Target, a toxin from Dermacoccus (possibly a single domain): MDDAVTLHPSAFKHGLSAEDVTQAWMTGFARQARLEDDQPERYLRIGVDTKGRPVEVVALVFDQKRTLIIHAMPVRKATLDLLEGRKR

Starting nanobody, numbered sequentially along its chain: QVQLVESGGGSVQAGGSLRLSCAASGVTLSDYLMGWFRQAPGKQREFVAAITSDDGITYYADSVKGRFTITRDNAKNTMYLQMDSLKPEDTAVYYCNAMELDDPTRIRDYWGQGTQVTVSS

In silico complex, binder last:
Amino acid sequence: MDDAVTLHPSAFKHGLSAEDVTQAWMTGFARQARLEDDQPERYLRIGVDTKGRPVEVVALVFDQKRTLIIHAMPVRKATLDLLEGRKR
Amino acid sequence: QVQLVESGGGSVQAGGSLRLSCAASGVTLSDYLMGWFRQAPGKQREFVAAITSDDGITYYADSVKGRFTITRDNAKNTMYLQMDSLKPEDTAVYYCNAMELDDPTRIRDYWGQGTQVTVSS
């Protein structure tokens, strides 16, 4: 029932606060993609921060349903392209 | 050049213990998410354990939780997996892994060559 979300220090290297990163992760649920066939599962989401700005977020999800956010920054075009699958 | 070298594998009877080591060169372990994976013959590689860079927060697959302990020694640039209460189903080649955290959308994992662990019943 209670799934823990932890933020790794690497999630802060682009200046977003813990609140901004967490909100972008939670609001990006409908706009996500699984990256590679890695285990633990690795997800990219595009959500919005507390000011409505679009943010890309990457997290690892472990078997225990624990989520570790490892990357967050203002969304990049290359990340949009990756998520939308337009590039071949 | 990044190199990961596993050691400590071997044969042991069920209920026994082994300690695996992963020595890193060419990188500082604290810049990476470090982990152990294993692969039994004819099966997909599976996650075993991971440890975060600075705070040492650990993650375990359910199948090993309570029996395996991941640690690291930053001074030696080495990661360890203590394996207790071993079972025959733990038999596999064990790989250490270092995951790039700087830009994970450009995935650049490093893998060791593996070390064999055999647990006889």
């Amino acid at each position: 029932m209670d799934d823990a979300v932890t933020l790794h220090p690497s999630a802060f290297k682009h200046g977003l606060s813990a609140e901004d990163v967490t909100q972008a992760w939670m609001t990006g649920f409908a706009r996500q993609a699984r990256l590679e066939d890695d285990q633990p599962e690795r997800y990219l989401r595009i959500g919005v921060d507390t000011k409505g700005r679009p943010v890309e977020v990457v997290a690892l999800v472990f078997d225990q349903k624990r989520t570790l956010i490892i990357h967050a920054m203002p969304v990049r075009k290359a990340t949009l392209d990756l998520l939308e699958g337009r590039k071949r | 050049q990044v190199q990961l070298v596993e050691s400590g594998g071997g044969s042991v009877q069920a209920g026994g213990s082994l300690r695996l080591s992963c020595a890193a060169s060419g990188v500082t372990l604290s810049d990476y998410l470090m982990g152990w994976f294993r692969q039994a013959p004819g099966k997909q590689r599976e996650f075993v354990a991971a440890i975060t860079s600075d705070d040492g927060i650990t993650y375990y697959a359910d199948s090993v939780k309570g029996r395996f302990t991941i640690t690291r020694d930053n001074a030696k640039n080495t990661m360890y997996l203590q394996m207790d209460s071993l079972k025959p189903e733990d038999t596999a080649v064990y790989y250490c892994n270092a995951m790039e955290l700087d830009d994970p959308t450009r995935i650049r994992d490093y893998w060791g060559q593996g070390t064999q662990v055999t647990v006889s019943s």

The toxin's site centres on strands bearing Arg42, Leu44, Val58, Leu60, Phe62, Leu68, Ile70 and His71, bordered by loops and helices. All structures and binding changes here are computed, not observed. Each variant edits the best nanobody so far, called the template, and is compared with it.

## Position 33

Q: The starting template has no reliable placement on the toxin, so its contacts are unknown. Does Leu33→Tyr in CDR1 favour or disfavour predicted binding?

A: It disfavours it. The larger aromatic ring leaves the placement unresolved, so no contact explains the loss.

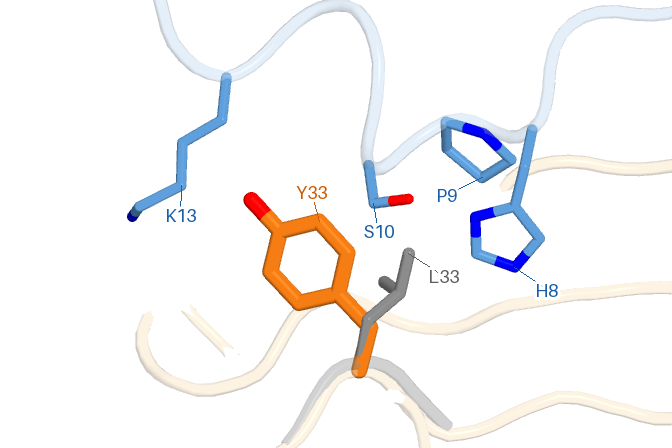
Leu33→Tyr near target His8, Pro9 and Lys13, with the old binder laid onto the new pose (old side chain gray, new orange, target blue). Here and below, any dashes link polar atoms that lie close in one sampled model; the text goes by what most predictions agree on, which may be fewer bonds.

## Position 53

Q: Does Ser53→Asp, adding negative charge to CDR2, make a better or worse predicted binder?

A: Neither; it stays comparable. The pose is still uncertain, and Ser53 stays.

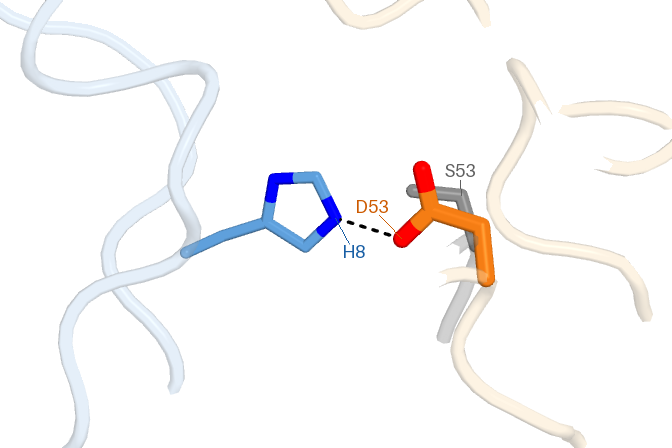
Ser53→Asp near target His8.

## Positions 53 and 104

Q: Ser53→Phe/Pro104→Ser enlarges a CDR2 side chain and removes a CDR3 proline. Is the prediction better, worse or a tie?

A: Worse. Losing proline may loosen the loop, but without a settled pose neither edit can be singled out.

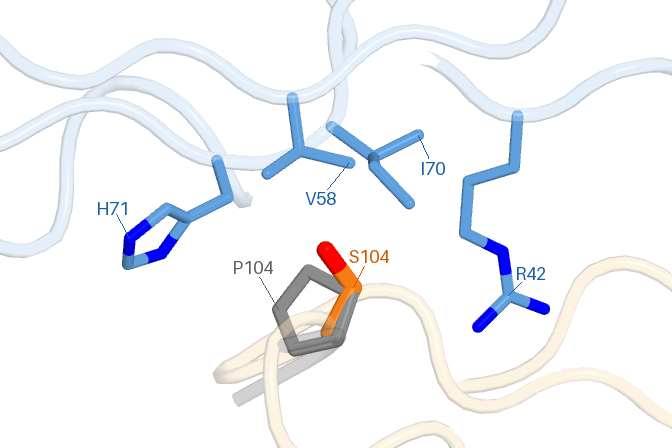
Pro104→Ser near target Arg42, Val58, Ile70 and His71.

## Positions 59 and 101

Q: Is predicted binding helped or hindered by Tyr59→Asn/Leu101→Glu, in CDR2 and CDR3?

A: It is hindered, and the pose stays unclear. Both edits trade hydrophobic surface for polar groups, which are generally harder to bury.

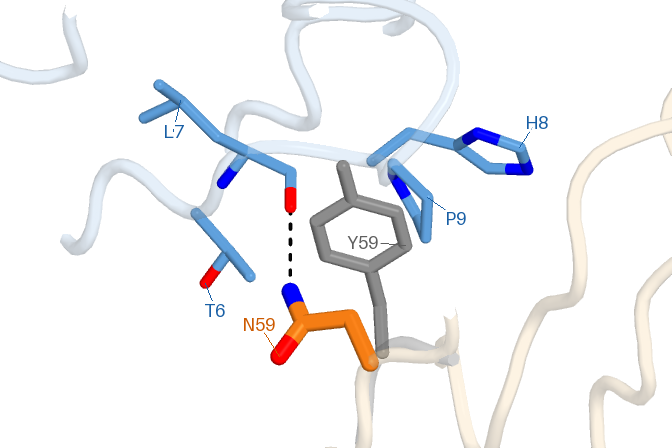
Tyr59→Asn near target Thr6, His8 and Pro9, with the old binder laid onto the new pose.

## Positions 50 and 107

Q: Ala50→Arg/Ile107→Asp puts charges into CDR2 and CDR3. Should we expect a better or worse binder?

A: A worse one is predicted. Charges need partners when buried, and this variant finds no dependable pose to show any.

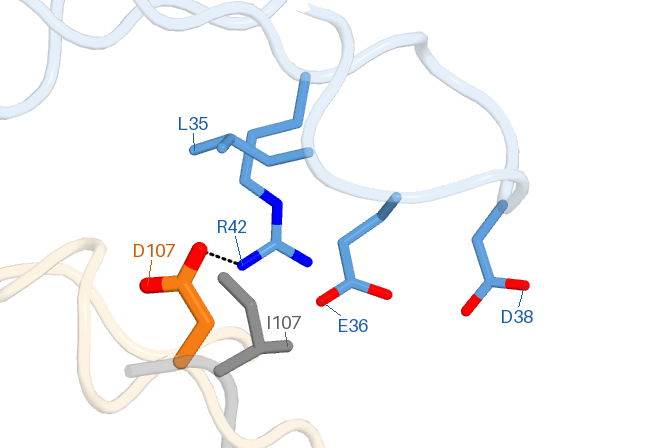
Ile107→Asp near target Leu35, Glu36, Asp38 and Arg42.

## Positions 101 and 109

Q: How does the CDR3 pair Leu101→Met/Asp109→Glu rate in the prediction: better, worse or tie?

A: Worse. Both edits are chemically conservative, and the unresolved pose offers no explanation.

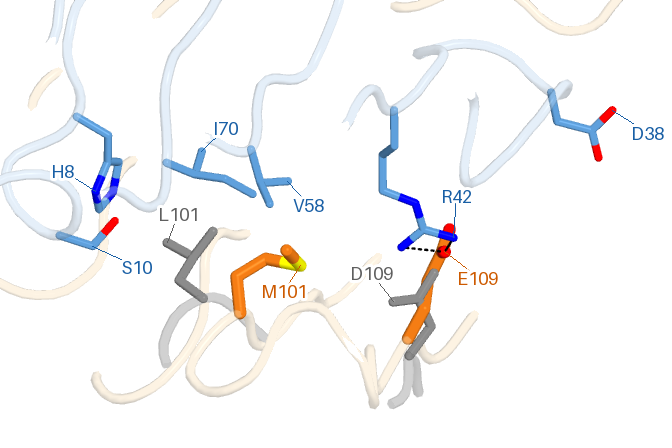
Leu101→Met/Asp109→Glu with target His8, Arg42, Val58 and Ile70.

## Positions 102, 105 and 107

Q: Does Asp102→Asn/Thr105→Arg/Ile107→Met favour or disfavour modelled binding?

A: It disfavours it. CDR3 loses a negative charge and gains a positive one, but the nanobody still has no clear placement.

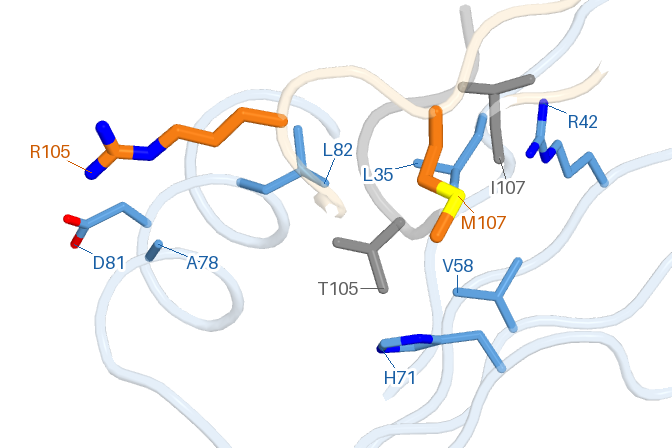
Thr105→Arg/Ile107→Met near target Leu35, Arg42, Val58 and His71, with the old binder laid onto the new pose.

## Positions 52 and 109

Q: Thr52→Tyr/Asp109→Trp adds large rings to CDR2 and CDR3. Is the predicted binder better or worse?

A: Worse, with the pose still in doubt. Aromatic bulk alone seems insufficient.

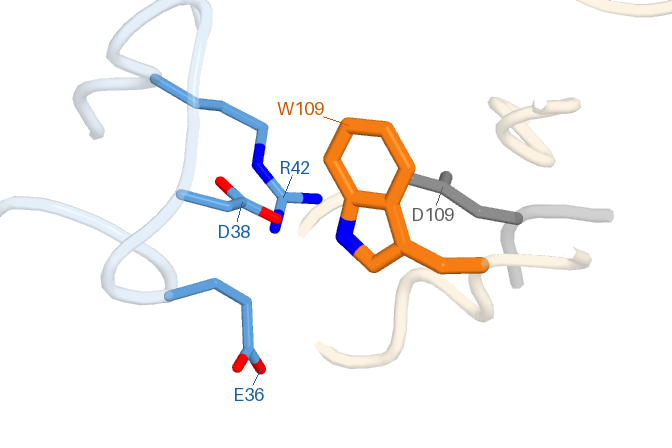
Asp109→Trp near target Glu36, Asp38 and Arg42.

## Position 109

Q: Asp109→Asn removes a CDR3 charge while keeping the shape. Is the prediction better, worse or a tie?

A: Worse. With no trustworthy contacts the cause is unknown, and the starting sequence remains the template.

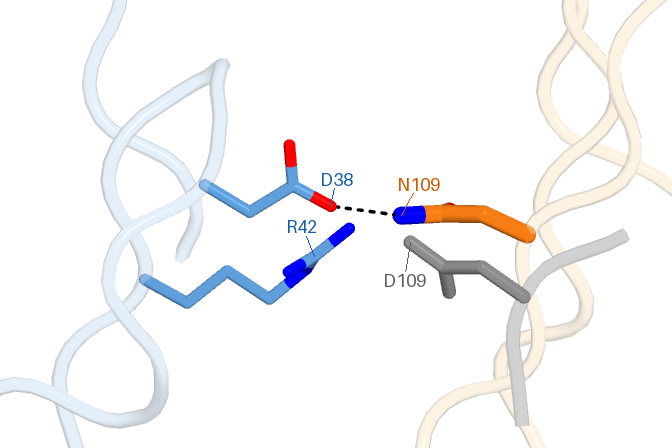
Asp109→Asn near target Asp38 and Arg42.

## Positions 29, 102 and 105

Q: Does Leu29→Ile/Asp102→Gly/Thr105→Phe, spanning CDR1 and CDR3, favour or disfavour predicted binding?

A: It favours it, and this variant becomes the template. A definite pose emerges: Phe105 nestles against target Leu35, Leu44, Val58 and His71, while the Gly102 backbone hydrogen-bonds to target Lys13. Ile29 makes no consistent contact.

A phenyl ring plausibly fills this largely greasy patch better than a small, polar threonine, and glycine may let the loop bend toward the lysine. The edits arrive together, so their shares are unknown.

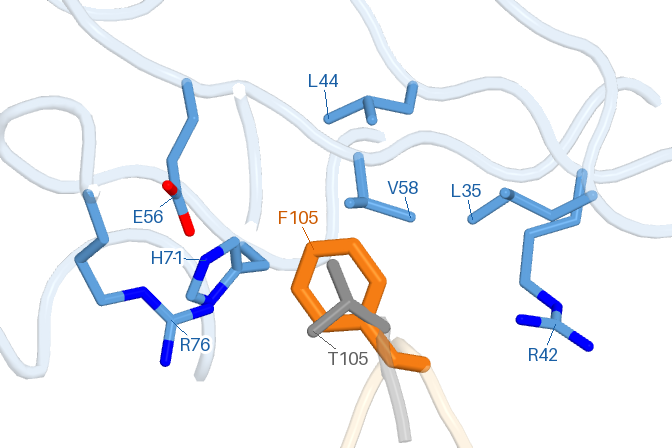
Thr105→Phe among target Leu35, Leu44, Val58 and His71.

## Positions 59 and 105

Q: Binder Tyr59 rests against target Phe62, Arg66 and Leu68, and Phe105 occupies the Leu35 patch. Does Tyr59→Glu/Phe105→Tyr yield a better or worse predicted binder?

A: A worse one, and the pose becomes uncertain again. Glutamate gives up a broad ring, while tyrosine could push a hydroxyl into nonpolar surroundings. Either could be responsible.

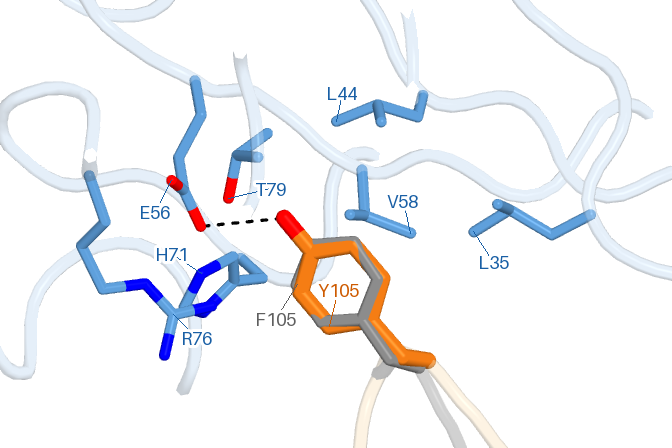
Phe105→Tyr near target Leu35, Leu44, Val58 and His71.

## Position 104

Q: Binder Pro104 lies against target Val58, Ile70 and His71, and its backbone hydrogen-bonds to target Arg42. Is Pro104→Ile predicted to be better, worse or a tie?

A: Worse. Ile104 touches only target Leu35. Binder Phe105 also loses target Leu44 and Val58, and Gly102 loses its bond to target Lys13. Since isoleucine is amply hydrophobic, the likely problem is shape: proline's ring seems to hold its neighbours in position.

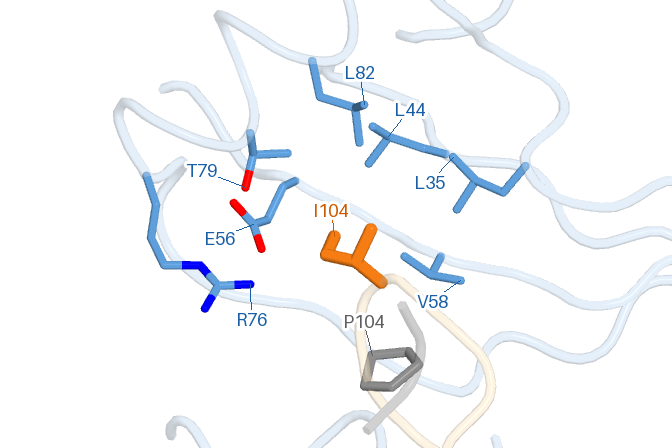
Pro104→Ile near target Leu35, Leu44 and Val58.

## Positions 99 and 101

Q: In CDR3, Met99 contacts target Pro40, and Leu101 contacts target His8 and Ile70. Does Met99→Lys/Leu101→Phe favour or disfavour predicted binding?

A: It strongly favours it, giving a new template. Phe101 keeps both partners and also reaches target Leu60, while Lys99 only grazes target Gln39 and Pro40.

Elsewhere, binder Phe47 and Thr58 gain backbone hydrogen bonds to target Gln39 and Arg66, respectively. Binder Asp62 now meets target Asp63 but loses a salt bridge to target Lys65, and the Gly102 bond to target Lys13 disappears. The larger ring may seat the nanobody more snugly, though neither edit is tested alone.

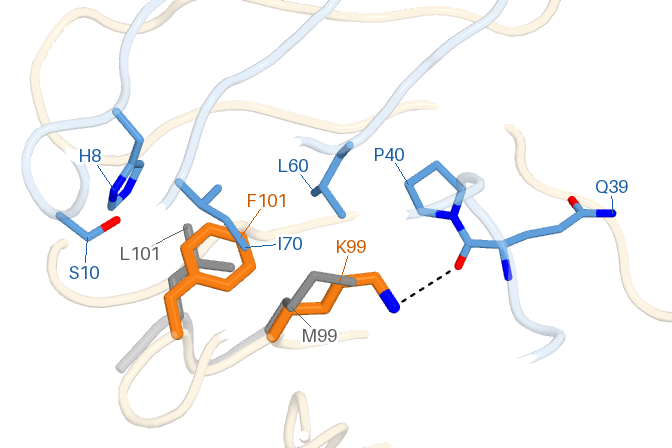
Met99→Lys/Leu101→Phe with target His8, Gln39, Pro40, Leu60 and Ile70.

## Positions 54, 58 and 101

Q: In CDR2, Asp54 touches target Pro9 and Thr58 bonds to target Arg66; Phe101 spans target His8, Leu60 and Ile70. Does Asp54→Tyr/Thr58→Val/Phe101→Ala make a better or worse predicted binder?

A: A far worse one, with no reliable pose left. Alanine probably leaves a gap where the ring sat, although the CDR2 edits may contribute too.

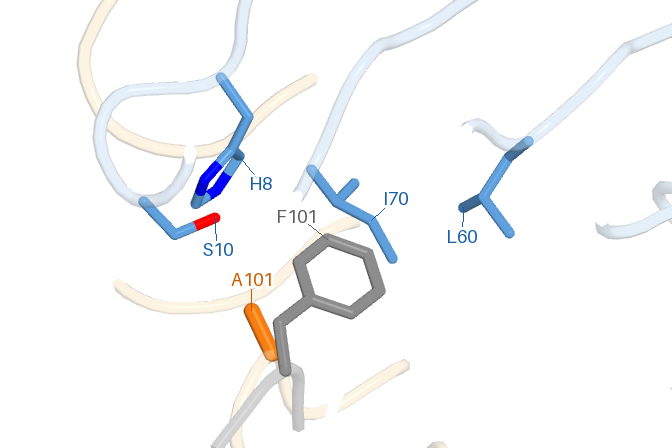
Phe101→Ala near target His8, Leu60 and Ile70.

## Position 100

Q: Glu100 in CDR3 has no lasting contact with the toxin. Is the prediction for Glu100→Asp better, worse or a tie?

A: Better, and the edit joins the template. Asp100 has no lasting contact either, but binder Gly102 regains its backbone bond to target Lys13. The shorter side chain may act indirectly, by adjusting the loop's shape.

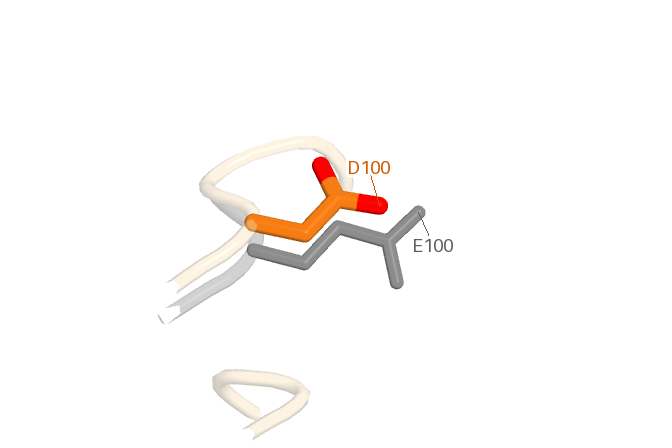
Glu100→Asp, with no target residue close enough to draw.

## Position 109 revisited

Q: Asp109 makes no consistent target contact in this template. Does Asp109→Asn favour or disfavour predicted binding here?

A: It does neither, so Asp109 stays. Asn109 also stays clear of the toxin, though binder Tyr59 loses touch with target Leu68. The same edit hurt the starting design, so its effect appears to depend on context.

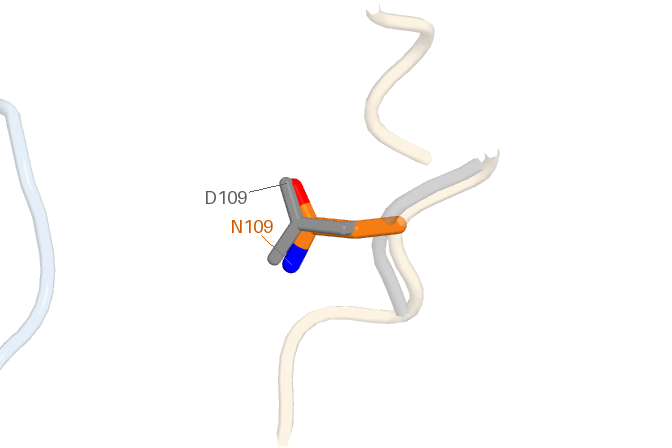
Asp109→Asn, with no target residue near enough to show.

## What the toxin wants

The best design carries Leu29→Ile/Met99→Lys/Glu100→Asp/Leu101→Phe/Asp102→Gly/Thr105→Phe. It has a confidently modelled interface and is predicted to bind far better than the start.

Final nanobody: QVQLVESGGGSVQAGGSLRLSCAASGVTISDYLMGWFRQAPGKQREFVAAITSDDGITYYADSVKGRFTITRDNAKNTMYLQMDSLKPEDTAVYYCNAKDFGDPFRIRDYWGQGTQVTVSS

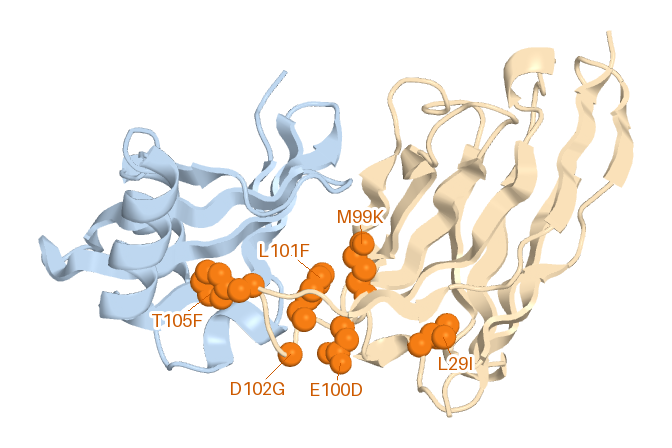
The final complex, with target pale blue, binder pale orange and side chains that differ from the start as orange spheres.

The predictions favour a CDR3 that lays hydrophobic rings across the toxin's strands: Phe101 against target His8, Leu60 and Ile70, and Phe105 against target Leu35, Leu44, Val58 and His71. Between them, they favour rigid Pro104, with its backbone bonded to target Arg42, and Gly102, bonded to target Lys13. The shorter Asp100 appears to help indirectly.

CDR2 and the framework supply a second contact area. Binder Tyr59 and Phe47 bring aromatic rings to target Phe62, Leu33 and Thr52 meet target Leu68, and backbone hydrogen bonds reach target Gln39, Gln64 and Arg66.

The clearest thing to avoid is replacing binder Pro104. Variants with alanine or glutamate at 101, arginine or tyrosine at 105, or smaller polar residues at 59 also fare worse in the predictions, though each carries other edits that could share the blame.